The target was a ubiquitin-like domain-containing protein: MSGENESGSPSAERNEAPAGGEHLNIKVTDNNNEVFFKIKRSTKLEKLMTAFCERQGKNVDSVRFLFEGQRVQKTDTPDSLEMTDGDTLEVHQEQVGGGSC

The starting binder was a nanobody, numbered sequentially along its chain: QVQLVESGGGLVQPGGSLRLSCAASGFTSDDYLEGWFRQDPGKEREFVAALLSDDSLSAYADSVKGRFTISRDNAKNTLYLQMNNPKPEDTAVYYCARGELGKGKGPSGSNQYWGQGTQVTVSS

In silico complex, binder last:
Amino acid sequence: MSGENESGSPSAERNEAPAGGEHLNIKVTDNNNEVFFKIKRSTKLEKLMTAFCERQGKNVDSVRFLFEGQRVQKTDTPDSLEMTDGDTLEVHQEQVGGGSC
Amino acid sequence: QVQLVESGGGLVQPGGSLRLSCAASGFTSDDYLEGWFRQDPGKEREFVAALLSDDSLSAYADSVKGRFTISRDNAKNTLYLQMNNPKPEDTAVYYCARGELGKGKGPSGSNQYWGQGTQVTVSS
């Protein structure tokens, strides 16, 4: 009689809501500067992207924001991307006809 | 008529504190980004801090994080920059700016409004 393997317990869900963690600190970098944002976890990242571009004098349509290599959509939130405090967004110049679309 | 008026600038010693104010009037939008920029003569204008109108987003340049705090008094329609532990490199003209988000399709802040600037000098 062979023993059974212990098989995968499901990952425990987080039981704790971070009461003071409604805002996240997110770094945004574009080669020249790092800007640190504090944003509510439920806020559309469109607001952050617009704020960065308007304050940096960039057209929001001329750049793309990446989180861990994934393009950030305007409707994404820190929660939808499962971001945590201290995460980084990278800003890259949008390449017309040069990138994969 | 829209207007941004800065005040509170002046001379401060390193390690002290100073609070800048920016009173806004004439704006009718409820979806905007307000912030502070600074510029020394002969240098580029540098982002300092920003705050979204509903407080869901704030931002700080790396050079000021942990020392400066942006806040706002909605009843007075006034934006503040609390400058704690200022350093000589913080010496600049500080400008208040407001960007209207509902119509901001310009490539370089075409819906952005600026105050006149207030000088902050940090010296021992």
């Amino acid at each position: 009689m062979s023993g059974e393997n212990e098989s995968g317990s499901p990952s425990a869900e987080r039981n704790e809501a971070p009461a003071g963690g409604e805002h996240l600190n997110i770094k945004v970098t574009d080669n020249n500067n790092e800007v640190f944002f504090k944003i509510k976890r439920s806020t559309k990242l469109e607001k952050l992207m617009t704020a960065f571009c308007e304050r940096q004098g960039k057209n929001v349509d001329s750049v793309r924001f990446l989180f861990e290599g994934q393009r950030v959509q305007k409707t994404d939130t820190p929660d939808s991307l499962e971001m945590t405090d201290g995460d980084t967004l990278e800003v890259h110049q949008e390449q017309v006809g040069g990138g994969s679309c | 008529q829209v207007q941004l008026v800065e005040s509170g600038g002046g001379l401060v010693q390193p390690g002290g504190s100073l609070r800048l104010s920016c009173a806004a009037s004439g704006f009718t939008s409820d979806d905007y980004l307000e912030g502070w920029f600074r510029q020394d003569p002969g240098k580029e204008r540098e982002f300092v801090a920003a705050l979204l109108s509903d407080d869901s987003l704030s931002a700080y340049a790396d050079s000021v994080k942990g020392r400066f705090t942006i806040s706002r008094d909605n009843a007075k329609n006034t934006l503040y920059l609390q400058m704690n532990n200022p350093k000589p490199e913080d010496t600049a003209v500080y400008y208040c700016a407001r960007g209207e988000l509902g119509k901001g399709k310009g490539p370089s802040g075409s819906n952005q409004y600026w105050g006149q600037g207030t000088q902050v000098t940090v010296s021992s």

All structures and outcomes were computed predictions, and none was confirmed by experiment.

## Candidate 1

The variant with L57D in CDR2 and G99S in CDR3 was predicted to gain affinity and became the running best. Binder L57 had packed against target F37, I39 and L48. Aspartate kept only I39 of these, but hydrogen-bonded to target T43 and the K40 backbone, while binder S56 lost its backbone bond to K40. Serine 99 added a hydroxyl that bonded to target E54. Either replacement could have supplied the gain.

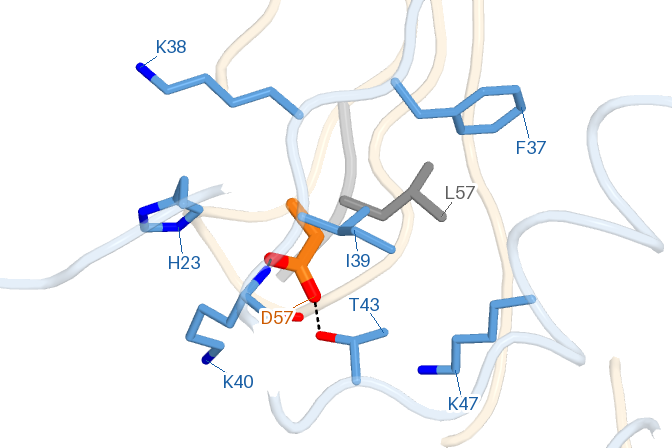
L57D near target H23, F37, K38, I39, K40, T43 and K47, with the old side chain gray, the new one orange and target residues blue. The close-ups each come from a single predicted structure, whose polar contacts are dashed; a bond that most other predictions lack is treated as absent in the text.

## Candidate 2

With S53D and D57A in CDR2, the modelled interface was far worse than that of the running best. No reliable pose emerged. Alanine could not have made the side-chain hydrogen bonds of binder D57, a plausible cost, although the new charge at 53, where serine had only grazed target K47, may also have mattered.

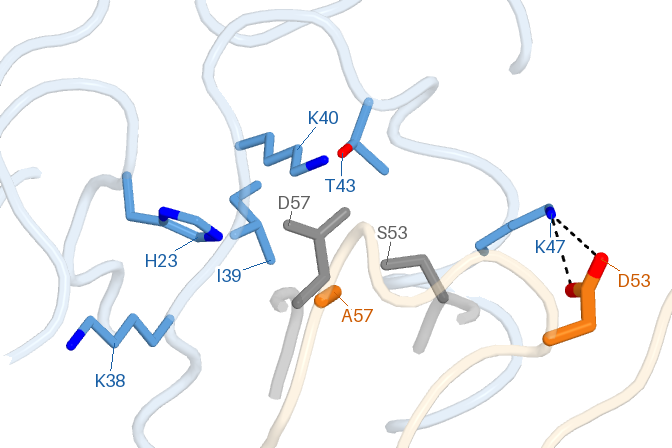
D57A and S53D near target H23, K38, I39, K40, T43 and K47.

## Candidate 3

For D57L in CDR2 with S99A and Q112G in CDR3, predicted binding deteriorated. In a shifted pose, leucine regained target F37 and L48, but alanine 99 could only rest against target E54 without a hydrogen bond. Glycine 112 made no lasting contact, and binder framework residues F37 and F47 lost packing on target R55 and V35, respectively. These losses may have outweighed the restored leucine.

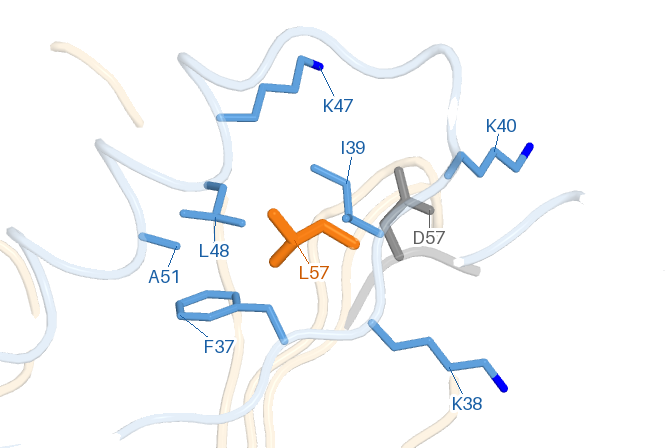
D57L among target F37, I39, K47, L48 and A51.

## Candidate 4

The variant with D57E in CDR2 and S99W in CDR3 was expected to lose a great deal of affinity. It could not be placed with confidence. Both positions had held short hydrogen-bonding side chains: glutamate may have overreached target K40 and T43, and tryptophan may have been too bulky beside target E54.

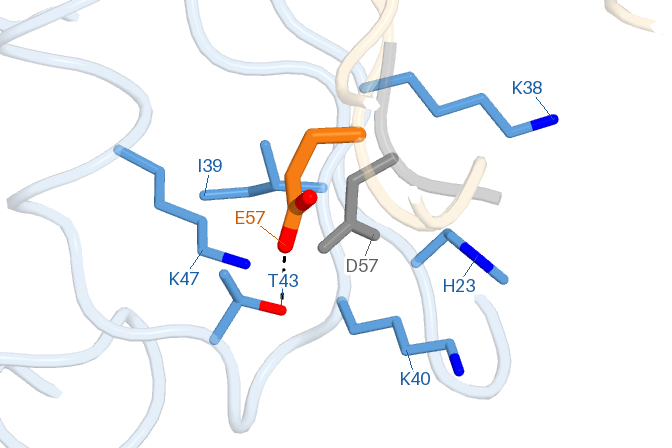
D57E near target I39, K40, T43 and K47.

## Candidate 5

With D57L in CDR2 and G109P and N111Y in CDR3, the computed interface was far better, and all three were carried forward. The pose shifted, and leucine settled against target F37, I39, K47 and L48, a largely nonpolar patch between strand and helix. Binder S56 regained its backbone bond to target K40 and also bonded to T43.

Two previously unengaged positions now reached the target: proline 109 met G57, K58 and N59, and tyrosine 111 lay against E54. Since D57L had also appeared in the unsuccessful candidate 3, the gain probably depended on its CDR3 partners, perhaps including the retained S99.

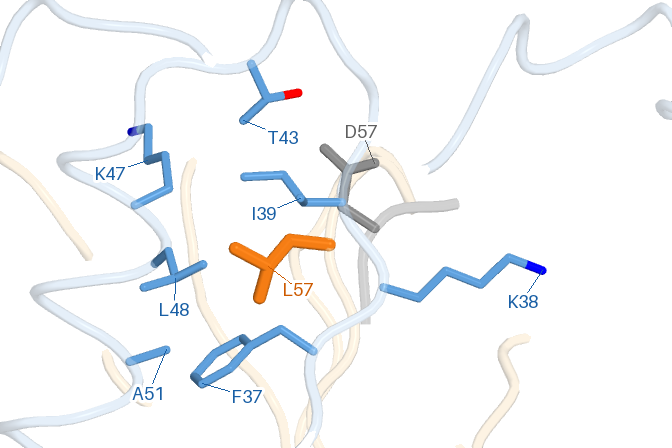
D57L among target F37, I39, T43, K47 and L48.

## Candidate 6

For D55G and S56I in CDR2, predicted binding deteriorated sharply, leaving no dependable pose. Binder D55 had only brushed target H23, whereas S56 had bonded to target K40 and T43. Branched, nonpolar isoleucine may have fitted that polar site poorly, and glycine may have loosened the loop.

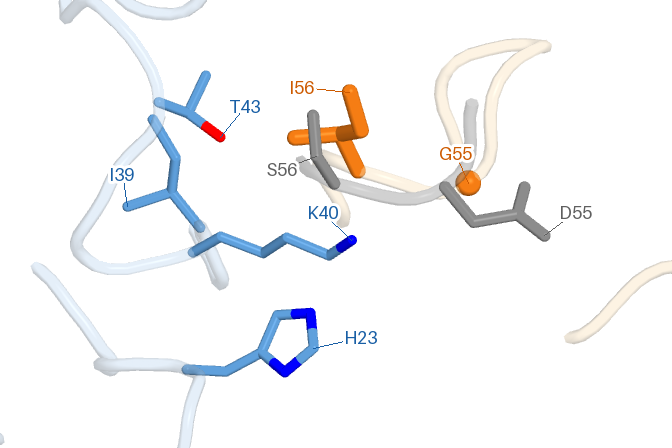
S56I and D55G near target H23, I39, K40 and T43.

## Candidate 7

The variant with S56H and S58M in CDR2 was predicted to lose much of its affinity. Histidine preserved the serine's contacts with target K40 and T43, and methionine kept the backbone bond to target K38 while adding packing there. These local contacts did not explain the drop. Farther away, binder F37 lost target R55 and binder P109 lost target G57.

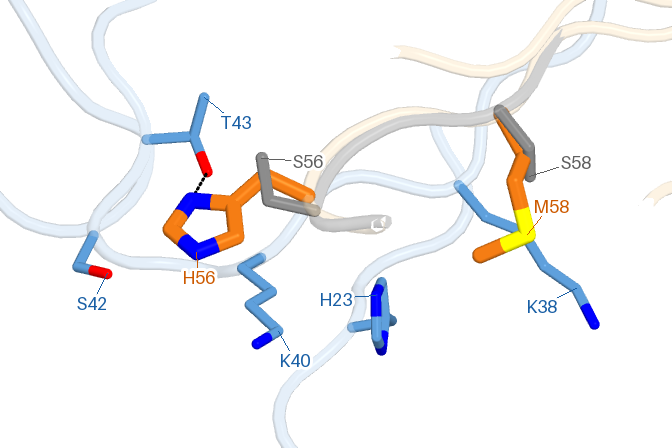
S56H and S58M near target H23, K38, K40, S42 and T43.

## Candidate 8

With S58E in CDR2 and S99G in CDR3, the modelled interface was far worse. Glutamate kept the backbone bond and lay against target K38, but formed no salt bridge despite the opposite charges. Glycine 99 gave up the hydrogen bond to target E54, and binder S56 lost its bond to target T43. The missing polar contacts offered a likely explanation.

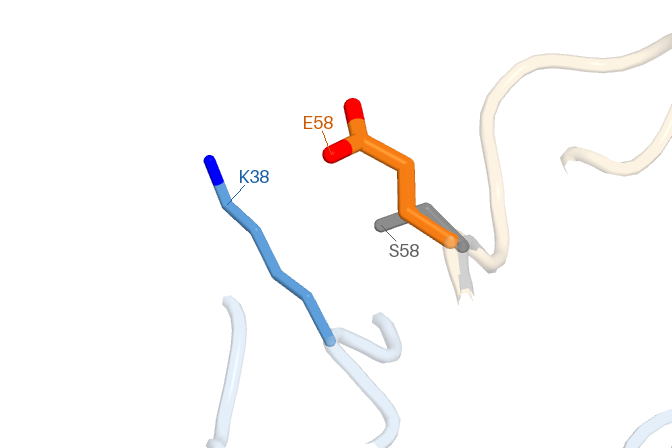
S58E beside target K38.

## Candidate 9

For D55I in CDR2 with L101P and Y111G in CDR3, computed binding fell steeply. No trustworthy pose was available to inspect. Glycine removed the ring that had leaned on target E54. Binder D55 and L101 had made only glancing contacts, but proline's restricted backbone could have reshaped CDR3.

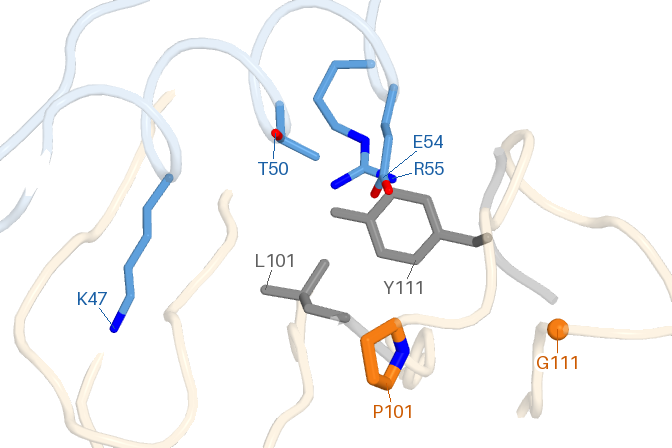
L101P and Y111G near target K47, T50, E54 and R55.

## Candidate 10

The variant with S58A in CDR2 and Q112G in CDR3 was predicted to gain affinity and became the running best. Alanine retained the bond to target K38, which ran between backbones and needed no hydroxyl. Position 112 had no stable target contact before or after. Binder L33 gained packing on target E54, while binder F37 and P109 lost target R55 and G57, respectively. The contacts gave no clear reason for the improvement, and those two losses, also seen in candidate 7, were evidently tolerable here.

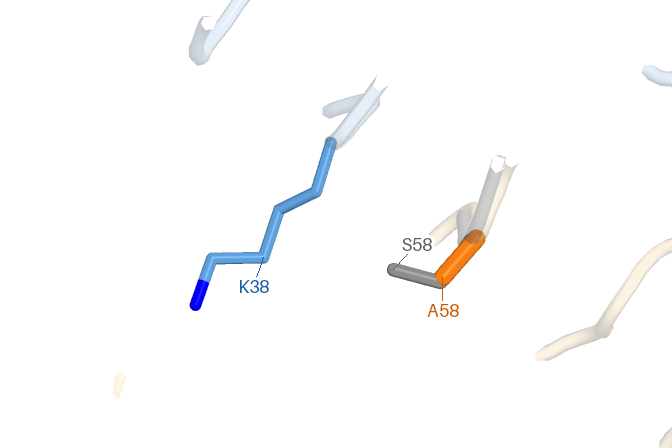
S58A beside target K38.

## Candidate 11

With L52W and L57D in CDR2, the predicted interface was far worse, and its geometry was uncertain. Tryptophan may have crowded target K47, where binder L52 had rested, while aspartate removed the leucine from the nonpolar patch. D57 had belonged to an improvement in candidate 1, so any harm from it probably depended on the surrounding sequence.

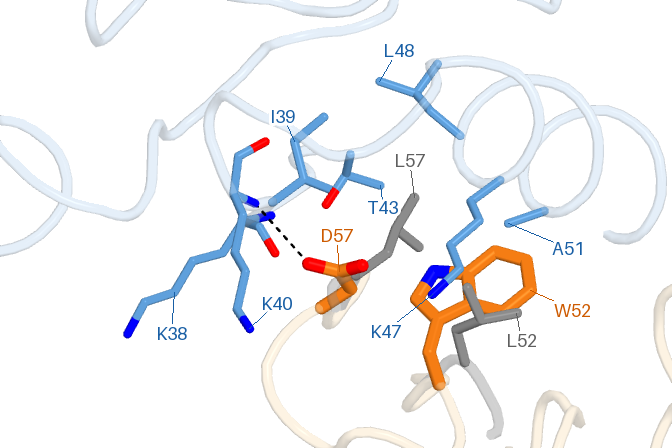
L57D and L52W near target I39, T43, K47, L48 and A51.

## Candidate 12

For A58Y in CDR2 with P109G and S110I in CDR3, modelled binding deteriorated. Tyrosine kept the backbone bond to target K38 without adding packing. Position 109 had already lost steady contact, and 110 still only skimmed target E54 and G57. The cost may have been indirect: binder S56 lost its bond to target T43, and the salt bridge to target K47 passed from binder D31 to D54.

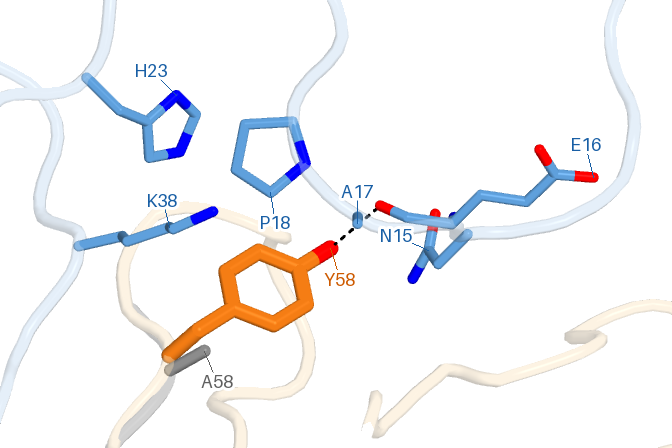
A58Y near target N15, E16, A17, P18, H23 and K38.

## Candidate 13

The variant with D30S in CDR1 and K105F in CDR3 was expected to lose affinity. Neither original residue had engaged the target steadily, nor did serine 30. Phenylalanine reached target A51 and R55, with backbone hydrogen bonds to E54 and R55. However, the pose shifted, binder L33 left target A51 and E54, and binder D54 again replaced D31 at target K47. The new ring seemed to compete for a helix surface that was already occupied.

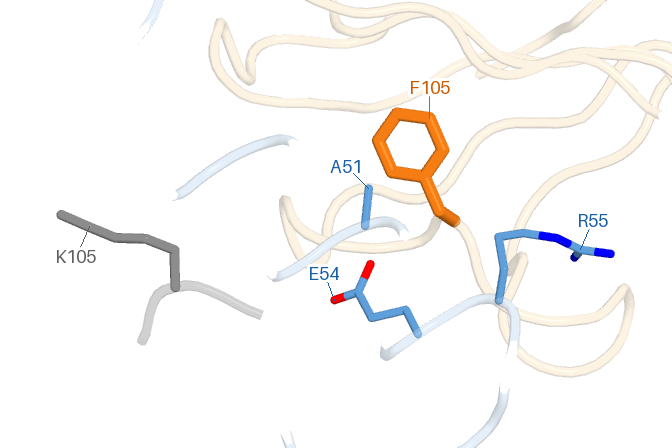
K105F near target A51, E54 and R55, with the old binder laid onto the new pose.

## Candidate 14

With A58L in CDR2 and S110D in CDR3, the computed interface was far worse. Leucine added packing against target H23 and K38, but binder S56 lost its bond to target T43. Aspartate 110 lost the serine's faint contacts with target E54 and G57, possibly through repulsion from the glutamate. Once more, extra packing at 58 came without an overall gain.

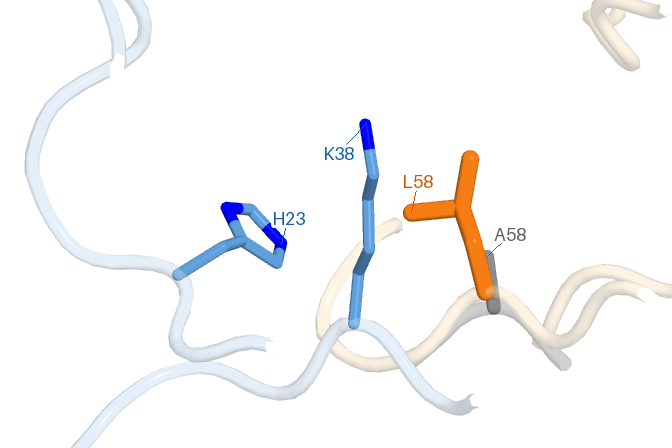
A58L beside target H23 and K38.

## Candidate 15

For L52G and A58S in CDR2 with S110A in CDR3, predicted binding weakened greatly. Glycine all but abandoned target K47, whose long side chain had offered leucine a nonpolar surface. Serine 58 kept its backbone bond, and alanine 110 stayed marginal. Binder L33 moved from target E54 to K47, and contacts around binder S56 rearranged. Losing L52 was a plausible cause, though it was not tested alone.

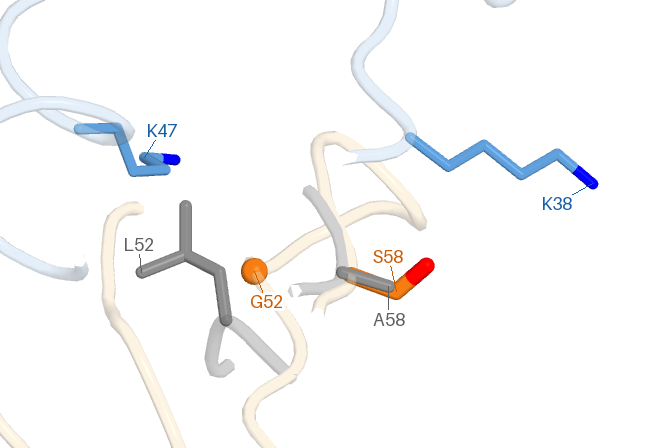
A58S and L52G near target K38 and K47.

## Candidate 16

The variant with L33I in CDR1 and S110N in CDR3 was predicted to suffer a large loss of affinity. Isoleucine held target A51 but lost E54, which asparagine 110 merely grazed. The salt bridge from binder D31 to target K47 also disappeared. Branching closer to the backbone at 33 may have changed how CDR1 sat on the helix.

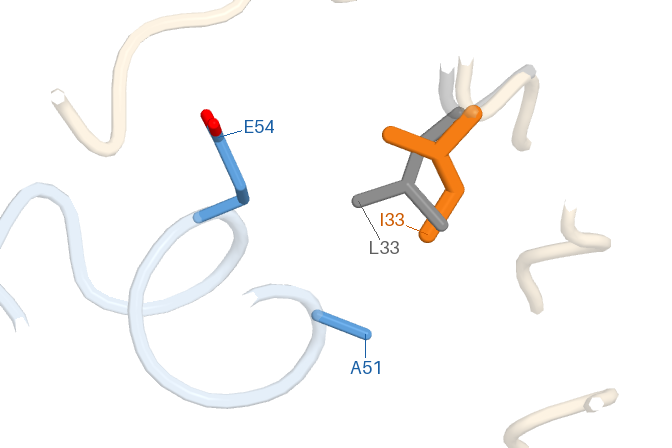
L33I beside target A51 and E54.

## Candidate 17

With D55E and L57I in CDR2, the modelled interface was far worse. Glutamate lost the slight contact with target H23. Isoleucine kept all of leucine's partners and added target T43, but neighbouring binder S56 lost its bond to T43 and its packing on target K40. Target K47 again switched from binder D31 to D54. These conservative replacements may have disturbed the fit of the surrounding loop.

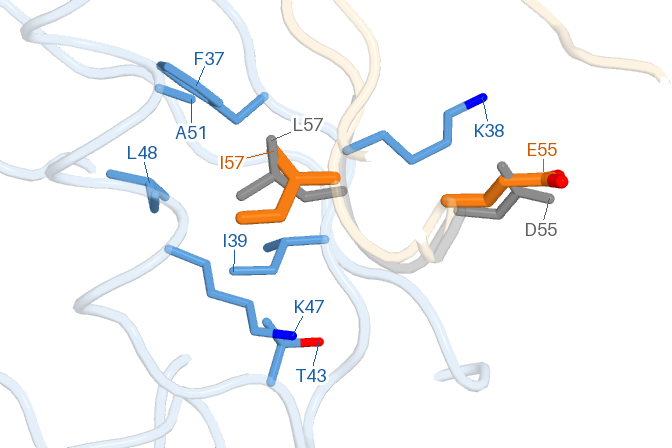
L57I and D55E near target F37, I39, T43, K47 and L48.

## The overall best

Candidate 10 was the overall best, carrying S58A, G99S, G109P, N111Y and Q112G. It was predicted to bind far better than the starting nanobody, with a confidently modelled interface.

Its sequence was: QVQLVESGGGLVQPGGSLRLSCAASGFTSDDYLEGWFRQDPGKEREFVAALLSDDSLAAYADSVKGRFTISRDNAKNTLYLQMNNPKPEDTAVYYCARSELGKGKGPSPSYGYWGQGTQVTVSS

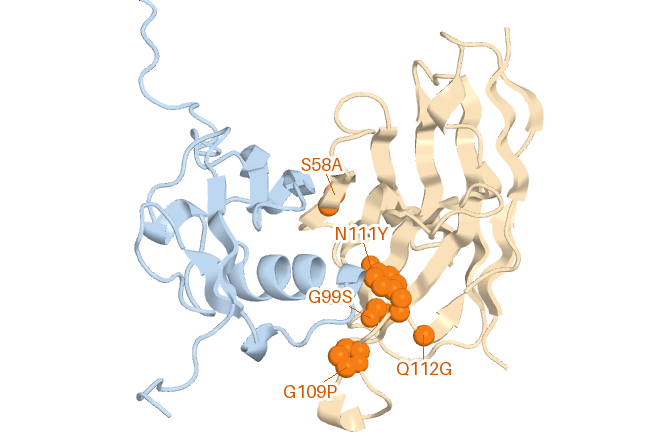
The final complex, with the target pale blue, the binder pale orange and side chains that differ from the start as orange spheres.

The predictions favored a binder that paired backbones with the target's strand, joining binder S56, A58 and Y60 to target K40, K38 and F36. Binder A59 covered target F37, while binder D62 and K65 lay against target F36. The preferred side chains were a small hydroxyl-bearing one at 56 for target T43, a small one at 58, and leucine at 57 for the patch around target F37, I39 and L48.

Along the target's helix, they favored binder D31 and L52 at K47, supplying opposite charge and nonpolar packing, and binder L33 across A51 and E54. Target E54 also took a hydrogen bond from binder S99 and packing from the ring of binder Y111.

The predictions argued against bulk at binder 56 or 58, isoleucine at 33 or 57, glycine or tryptophan at 52, and removal of S99 or Y111. Because replacements always came in groups, each preference remained an inference. Added contacts often accompanied weaker predicted binding when established ones were lost, so the predictions favored extending the interface while preserving the fit on both strand and helix.